# Reshaping a nanobody against a cyclic di-GMP-binding protein

The target is the cyclic diguanosine monophosphate-binding protein from Kangiella.

Target sequence: MNSERRQFTRVPISAKALIEHNGKQHTAKVVDISLNGAHLRTEVSLKKDSNIQLQIIFDELSPPIHMLAKVVYHKDQDYGVECQEIDLDSMLHLRSMLTLYNNDPETIHQESQALWERNTQGSD

Starting nanobody, numbered sequentially rather than by an antibody scheme: QVQLQESGGGLVQAGGSLRLSCAASGSTFSTYPMGWYRQAPGKEREFVATISTYGLTLYADSVKGRFTISRDNAKNTVYLQMNSLKPEDTAVYYCAVISKRYLGGGGAVDYWGQGTQVTVSS

The two are predicted to dock like this:
Amino acid sequence: MNSERRQFTRVPISAKALIEHNGKQHTAKVVDISLNGAHLRTEVSLKKDSNIQLQIIFDELSPPIHMLAKVVYHKDQDYGVECQEIDLDSMLHLRSMLTLYNNDPETIHQESQALWERNTQGSD
Amino acid sequence: QVQLQESGGGLVQAGGSLRLSCAASGSTFSTYPMGWYRQAPGKEREFVATISTYGLTLYADSVKGRFTISRDNAKNTVYLQMNSLKPEDTAVYYCAVISKRYLGGGGAVDYWGQGTQVTVSS
């Protein structure tokens, strides 16, 4: 039984990302993404456990998704990042994109509600 | 600084409808996500609905399909249309300004309203 280890659906979505790290901005490609993280491909060297400010851009007419993320894995140019902070606008935008590409809106809805409740419960 | 004033609460029979309003004073309302929470007697305050700055919404399962959150940025007002009300919806309803910067580790609400009582009789 792994009900306490909530998993977030990963969806292959080709998107551009901008990484701000140590005051410098770099480009990356999103390979896949979930409500809780992303797989990025980039030539910039990122240290495991470092925090990066991430902007995910699905198109130039939409607002970017803003996320503070931690590097949790890397191999060559591939990096796994885990979401540390995401504002509500970005979270709901990301949910919309995942729902569109995953074609399973109920699963994505449950994940977004769980993430929302986890982040706000107990502090009030 | 933002001040929030809820209105539209009251007593209503089960199956009825109410529309809550929350007027915000102060700075740039249109740049903040907004939410509704509720607290029944003896229970913890719970999430009801939220709306992003550009109109995307999220609802608690207990109210999905019955409640609709909306906003009017020209009037600095957020609304909660509550249909098919049940006695279980009885609570004080709070308007909230949602923090732009933080969803993790607590403190997602920057400002709370004073609350408005909703009572649903059977």
């Amino acid at each position: 039984m792994n009900s306490e280890r909530r998993q977030f659906t990963r969806v292959p979505i080709s998107a551009k990302a901008l990484i701000e790290h140590n005051g410098k901005q770099h480009t990356a490609k999103v390979v896949d993404i979930s409500l809780n993280g992303a797989h990025l491909r980039t030539e910039v060297s990122l240290k495991k456990d470092s925090n990066i400010q991430l902007q995910i851009i699905f198109d130039e007419l939409s607002p970017p998704i803003h996320m503070l993320a931690k590097v949790v894995y890397h191999k060559d140019q591939d990096y796994g990042v885990e979401c540390q902070e995401i504002d509500l606008d970005s979270m709901l935008h990301l949910r919309s994109m995942l729902t569109l590409y995953n074609n399973d809106p109920e699963t994505i809805h449950q994940e977004s509600q769980a993430l929302w409740e986890r982040n706000t419960q107990g502090s009030d | 600084q933002v001040q929030l004033q809820e209105s539209g609460g009251g007593l209503v029979q089960a199956g009825g409808s109410l529309r809550l309003s929350c007027a915000a004073s102060g700075s740039t309302f249109s740049t903040y996500p907004m939410g509704w929470y509720r607290q029944a007697p003896g229970k913890e305050r719970e999430f009801v609905a939220t709306i992003s700055t550009y109109g995307l919404t999220l609802y608690a399962d207990s109210v999905k399909g019955r409640f609709t959150i909306s906003r009017d940025n020209a009037k600095n007002t957020v609304y909660l249309q509550m249909n098919s009300l049940k006695p279980e919806d009885t609570a004080v309803y709070y308007c909230a300004v949602i923090s732009k910067r933080y969803l993790g580790g607590g403190g997602a609400v920057d400002y709370w309203g004073q609350g408005t009582q909703v009572t649903v009789s059977s």

All structures and binding changes here are a computer model's predictions, not measurements.

## L58D, L103I and G104V

What happens when two leucines and a glycine change together? Binder L58 rests on target W116, L103 lies against target I86 and D87, and G104 grazes target Q84 and N119.

Predicted affinity holds about level, so the starting design remains the incumbent, the best so far. In a shifted pose, D58 forms a salt bridge with target R95 and hydrogen bonds to target Q113 and W116. I103 meets target E85, while V104 makes little contact. New polar bonds may offset lost packing.

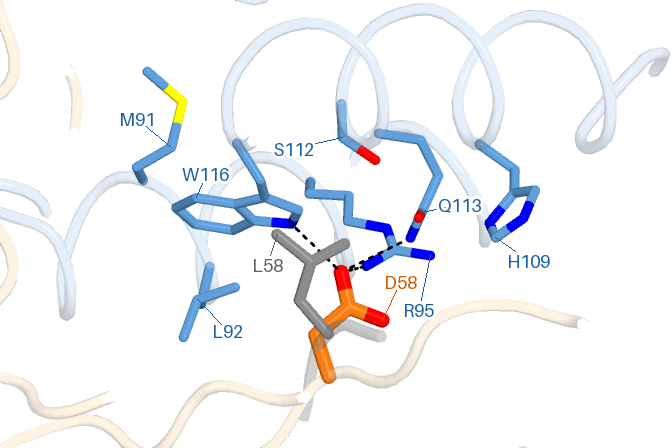
L58D near target R95, Q113 and W116, with the old side chain gray, the new one orange and target residues blue. Each close-up shows one of several predicted models, with close polar atoms joined by dashes; some don't hold up in repeat predictions, and the text doesn't count them.

## K100S, L103E and G105D

How does a more acidic CDR3 loop fare? Besides replacing L103, this candidate swaps K100, which brushes target D87, and G105, which brushes target N119.

It ranks worse, and the model cannot place it reliably. One plausible cause is repulsion from the target's acidic E85 and D87.

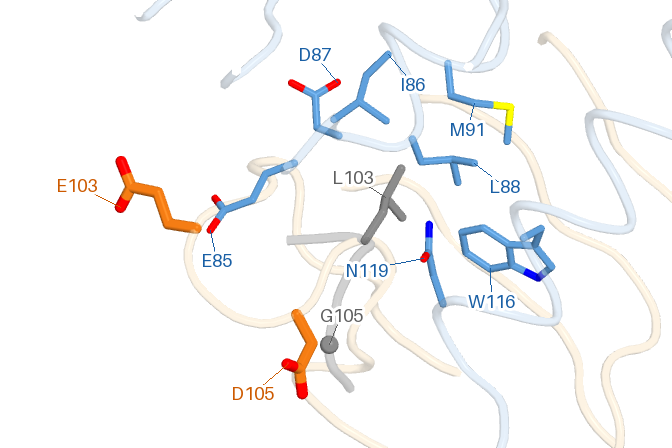
L103E and G105D, overlaid on the incumbent's pose, near target E85, D87 and N119.

## L58V and L103R

What if valine replaces the leucine on target W116, and arginine the leucine on target I86 and D87?

The pair is predicted to impair binding. No dependable pose emerges, so contacts cannot tell us which swap is responsible.

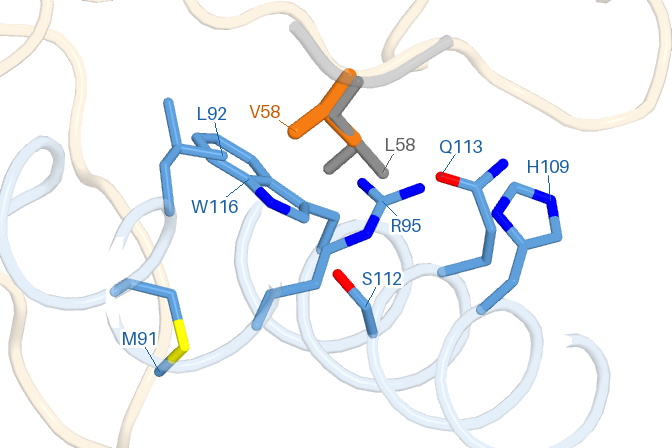
L58V beside target L92, R95 and W116.

## T53G, K100W and R101H

What comes of trimming CDR2 while adding rings to CDR3? Binder T53 hydrogen bonds to target D89 through both side chain and backbone, whereas K100 and R101 only skim target D87 and E85, respectively.

Predicted affinity decreases, and the binding geometry becomes uncertain. Losing the threonine hydroxyl could matter, though the new rings might also fit poorly.

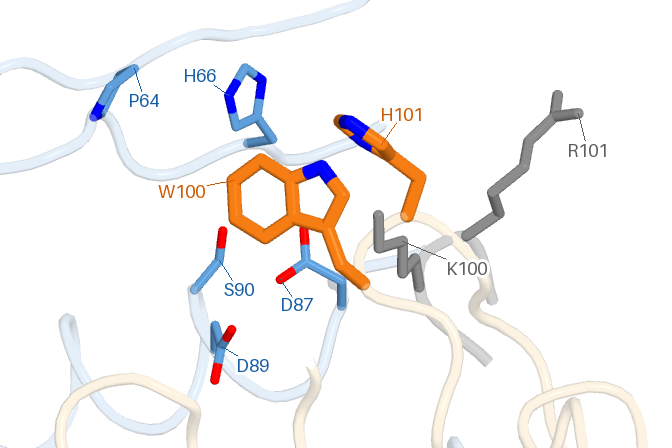
K100W and R101H near target H66, D87 and D89.

## S52N and Y54L

Can asparagine and leucine stand in on either side of binder T53? S52 sits against target D89, and Y54 covers target P63, D89 and H93.

These swaps are expected to reduce affinity. With no trustworthy pose, crowding of target D89 by the larger asparagine is only a guess.

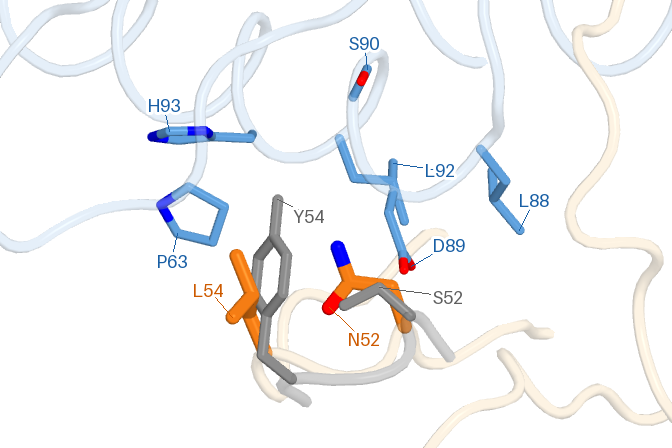
S52N and Y54L near target P63, D89 and H93.

## S52K and Y54P

How do lysine and proline do at those same positions, both of which touch target D89?

This candidate ranks worse and has no settled placement. Lysine could complement the aspartate's charge, but may be too long for the space, while proline may distort the loop.

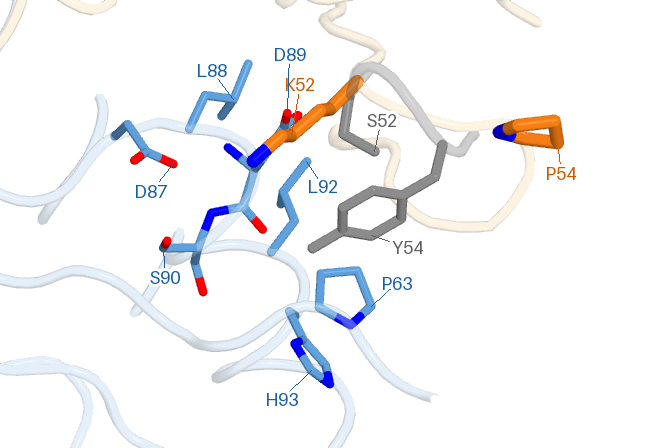
S52K and Y54P, overlaid on the incumbent's pose, around target P63, D89 and H93.

## I51M and T53I

What do methionine and isoleucine bring to CDR2? Binder I51 scarcely reaches target L88, while T53 holds target D89 with hydrogen bonds.

The swaps are predicted to destabilize the complex, leaving its arrangement unclear. Isoleucine keeps threonine's branched shape but lacks its hydroxyl, so a lost bond is a reasonable suspect.

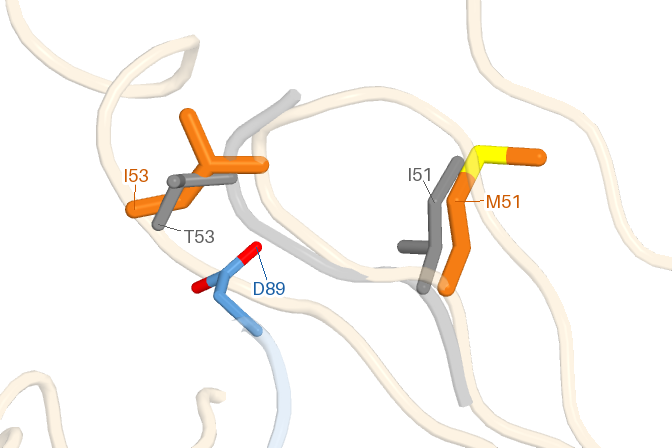
T53I and I51M with target D89.

## Y54G and L103V

What follows from shrinking two contact residues? Binder Y54 lies across target P63, D89 and H93, and L103 leans on target I86 and D87.

Predicted affinity decreases, with no reliable pose to inspect. Giving up packing in two loops at once may be more than this incumbent can absorb.

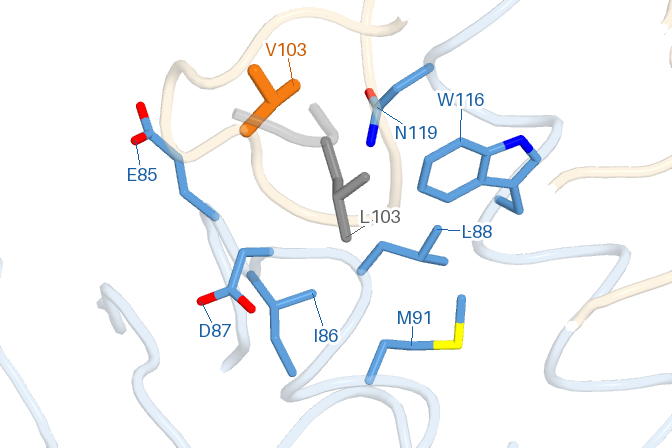
L103V near target E85, I86 and D87.

## L58N and L103V

Suppose the same valine comes with asparagine at 58? The outgoing leucines are again those on target W116 and on target I86 and D87.

The candidate ranks about the same, and the starting design stays. N58 hydrogen bonds to target R95 and Q113, while V103 only grazes target E85 and I86. Binder K64 loses its salt bridge to target E106, and binder I98 its packing on W116 of the target. Gains and losses seem to cancel.

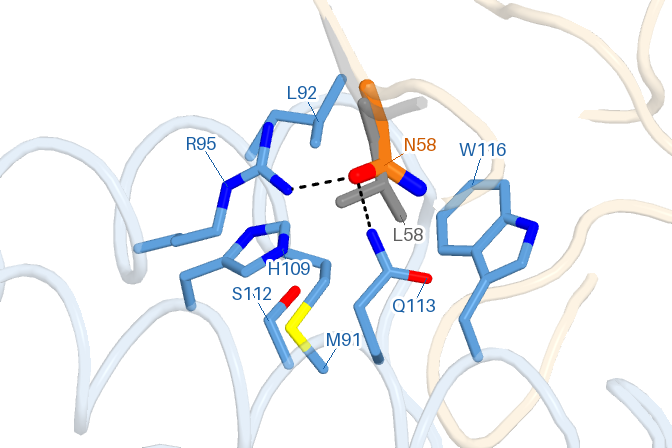
L58N among target R95, Q113 and W116.

## Y54H and K100Y

What is the effect of a smaller ring at 54 and a new one at 100? Y54 contacts target P63, D89 and H93, while K100 hardly meets target D87.

Together they are predicted to impair binding. The model finds no convincing pose, and the cause stays open.

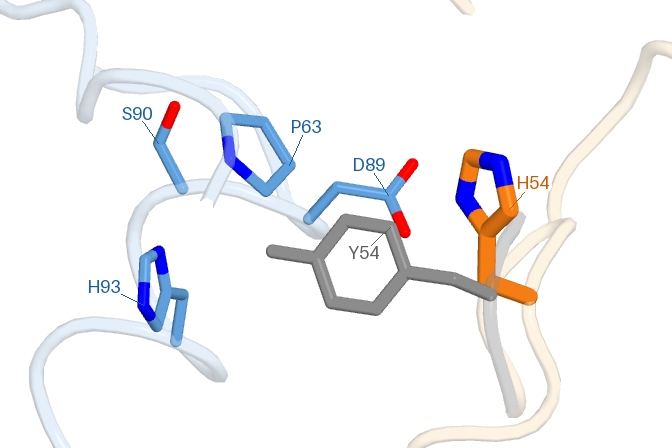
Y54H beside target P63, D89 and H93.

## T53S, Y54I and I98L

How does the interface respond to two conservative swaps and the removal of a ring? Binder T53 and Y54 both engage target D89, and I98 rests on target W116.

The trio ranks worse and cannot be placed with confidence. Serine retains a hydroxyl, so that group alone does not preserve the interface when the other two positions change.

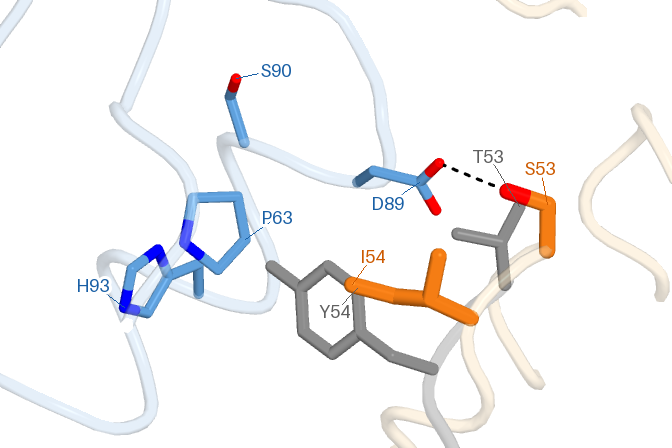
Y54I and T53S near target P63, D89 and H93.

## Y102F and G105R

What if CDR3 loses a hydroxyl and gains a positive charge? Binder Y102 lies against target E85, and G105 just reaches target N119.

Predicted affinity increases, and this candidate becomes the incumbent. F102 spreads over target H66, L68, E85, I86 and D87, and R105 forms a salt bridge with that same E85. Binder A108 also gains contact with target W116. The less polar ring probably buries more easily while arginine complements the acidic surface, though their contributions cannot be separated.

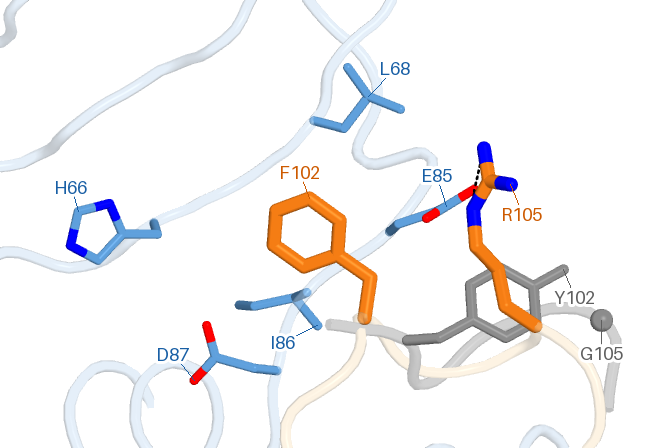
Y102F and G105R with target H66, L68, E85, I86 and D87.

## L58I and Y59R

Where do a leucine isomer and another arginine lead? In the new incumbent, L58 nestles against target S112, Q113 and W116, and Y59 lightly touches target Q113.

The candidate ranks far worse, with no credible pose. Isoleucine, like the earlier valine at 58, branches next to the backbone and may fit badly here. Both came with an arginine swap, however, which could also be responsible.

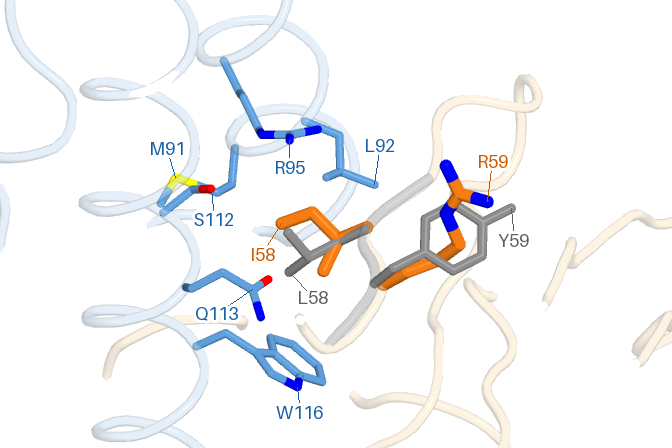
L58I and Y59R near target R95, Q113 and W116.

## T57D, G104L and A108H

What happens with an acid in CDR2 and more bulk in CDR3? The backbone of T57 bonds to target R95, G104 skims target N119, and A108 touches target W116 and T120.

The combination is expected to enhance affinity, and all three swaps carry forward. D57 keeps the backbone bond, and the backbone of L104 bonds to target E85. H108 lies against target W116, N119 and T120 and hydrogen bonds to the backbone of that asparagine. Fuller coverage of this helix may help, as may a negative charge near target R95.

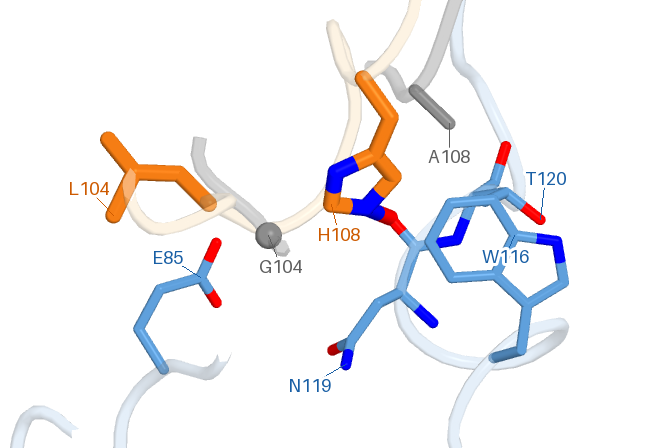
A108H and G104L with target E85, W116, N119 and T120.

## Y54T and G107N

Do two small polar residues make a difference? Binder Y54 now sits on target P63 and D89, while G107 has no consistent partner.

Predicted affinity is essentially unchanged, and neither swap is kept. T54 makes no lasting contact, and N107 only brushes target S123 and D124. The tyrosine's packing appears dispensable in this incumbent.

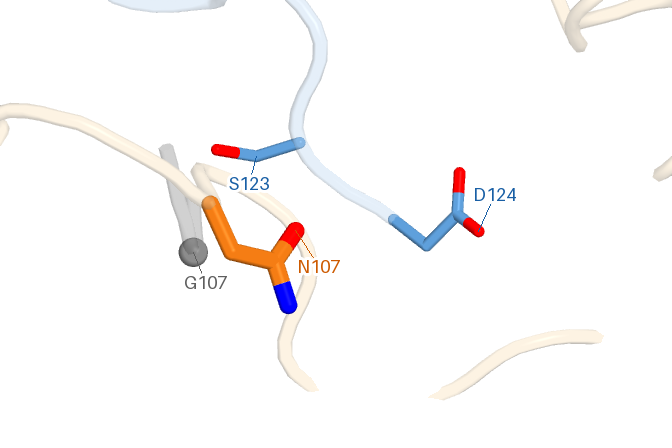
G107N near target S123 and D124.

## T53E and L103V

How does glutamate at 53 fare alongside valine at 103? T53 still hydrogen bonds to target D89, whereas L103 now merely grazes target E85.

Predicted affinity decreases sharply, and the pose becomes unreliable. Since valine at 103 was tolerated alongside L58N, suspicion falls on glutamate, which replaces a hydrogen bond donor with a negative charge beside target D89.

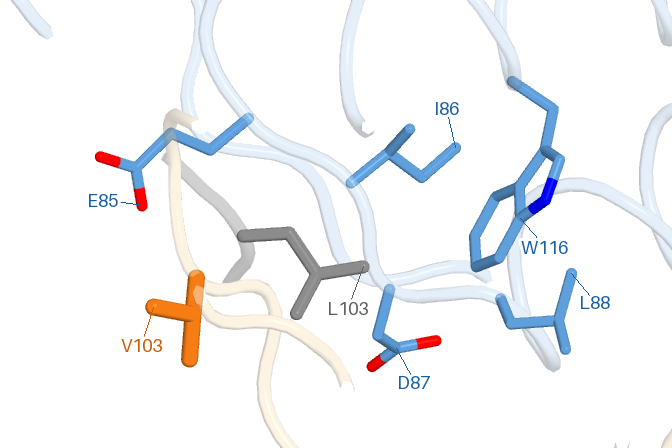
L103V near target E85, I86 and D87.

## Y54G and L103K

What about glycine at 54, this time paired with lysine? The outgoing Y54 rests on target P63 and D89, and L103 has only its faint contact with target E85.

The pair is predicted to improve binding, giving a new incumbent. The pose shifts, and the G54 backbone and binder S52 both hydrogen bond to target D89, while T53 keeps only its side-chain bond. Binder Y37 reaches target T120. K103 only skims target Q84 and E85, though its charge may suit that acidic area.

Glycine perhaps lets CDR2 resettle around the aspartate. Its earlier appearance in a worse-ranked candidate suggests that its value depends on the accompanying swaps.

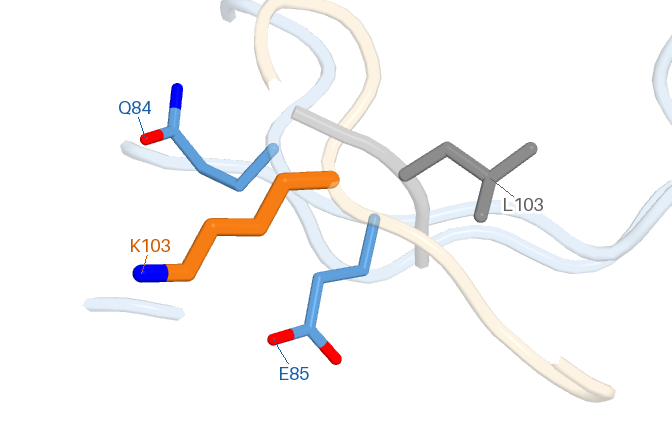
L103K near target Q84 and E85, with the earlier binder overlaid on the candidate's pose.

## G54H and R101L

What does a ring at 54 do when combined with leucine at 101? G54 bonds to target D89 through its backbone, and R101 loosely borders target M67, L68 and E85 through D87.

This candidate ranks worse, so the incumbent stays. H54 touches and hydrogen bonds to target D89, and L101 settles against target I86 and D87, but binder R105 loses a hydrogen bond to target N36. That loss, or removing a positive charge near acidic residues, may outweigh the added packing.

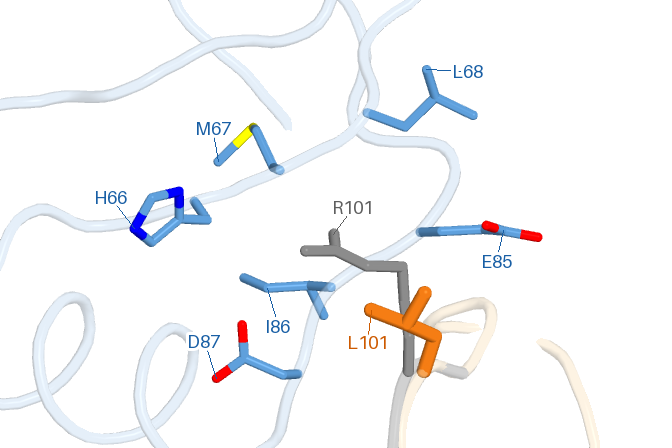
R101L near target L68, E85, I86 and D87.

## The design with Y54G, T57D, Y102F, L103K, G104L, G105R and A108H

The best design overall carries these seven swaps. It ranks far better than the start, and its predicted interface is a confident one.

Final sequence: QVQLQESGGGLVQAGGSLRLSCAASGSTFSTYPMGWYRQAPGKEREFVATISTGGLDLYADSVKGRFTISRDNAKNTVYLQMNSLKPEDTAVYYCAVISKRFKLRGGHVDYWGQGTQVTVSS

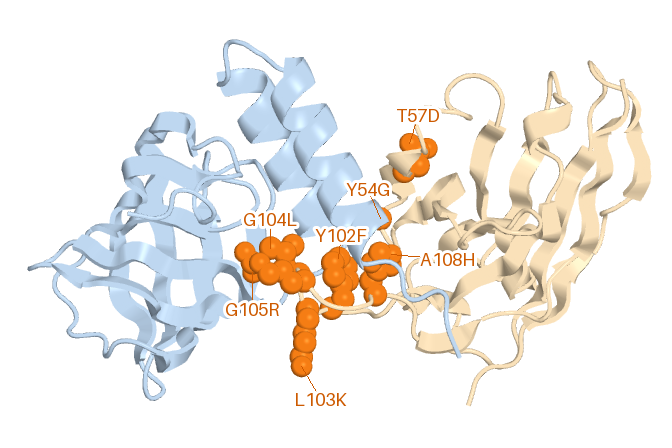
The whole final complex, with the target pale blue, the binder pale orange and side chains that differ from the start as orange spheres.

## What this target wants from a binder

The predictions favor small hydrogen bond donors around target D89: serine at binder position 52, threonine at 53 and, in the final context, the backbone of glycine at 54. Every candidate that changes S52 or T53 ranks worse, although each includes other swaps.

They also favor nonpolar and aromatic cover for target L88, L92 and W116. Binder P33, T50 and F102 meet the first, L56 and L58 the second, and F47, T50, L58, I98, F102 and H108 surround the tryptophan. At binder position 58, aspartate and asparagine appear tolerable, bonding to target R95 and Q113 in candidates with no net predicted gain.

In CDR3, the favored combination has phenylalanine at 102 and leucine at 104, whose backbones pair with those of target I86 and Q84, along with histidine at 108. Positive side chains at 101, 103 and 105 plausibly suit the acidic surroundings, though R105 ends up bonded to target N36.

The predictions argue against acids at binder position 53, a more acidic CDR3, larger residues at 52, rings at 100, and valine or isoleucine at 58. Each of these warnings is inferred from swaps made in combination.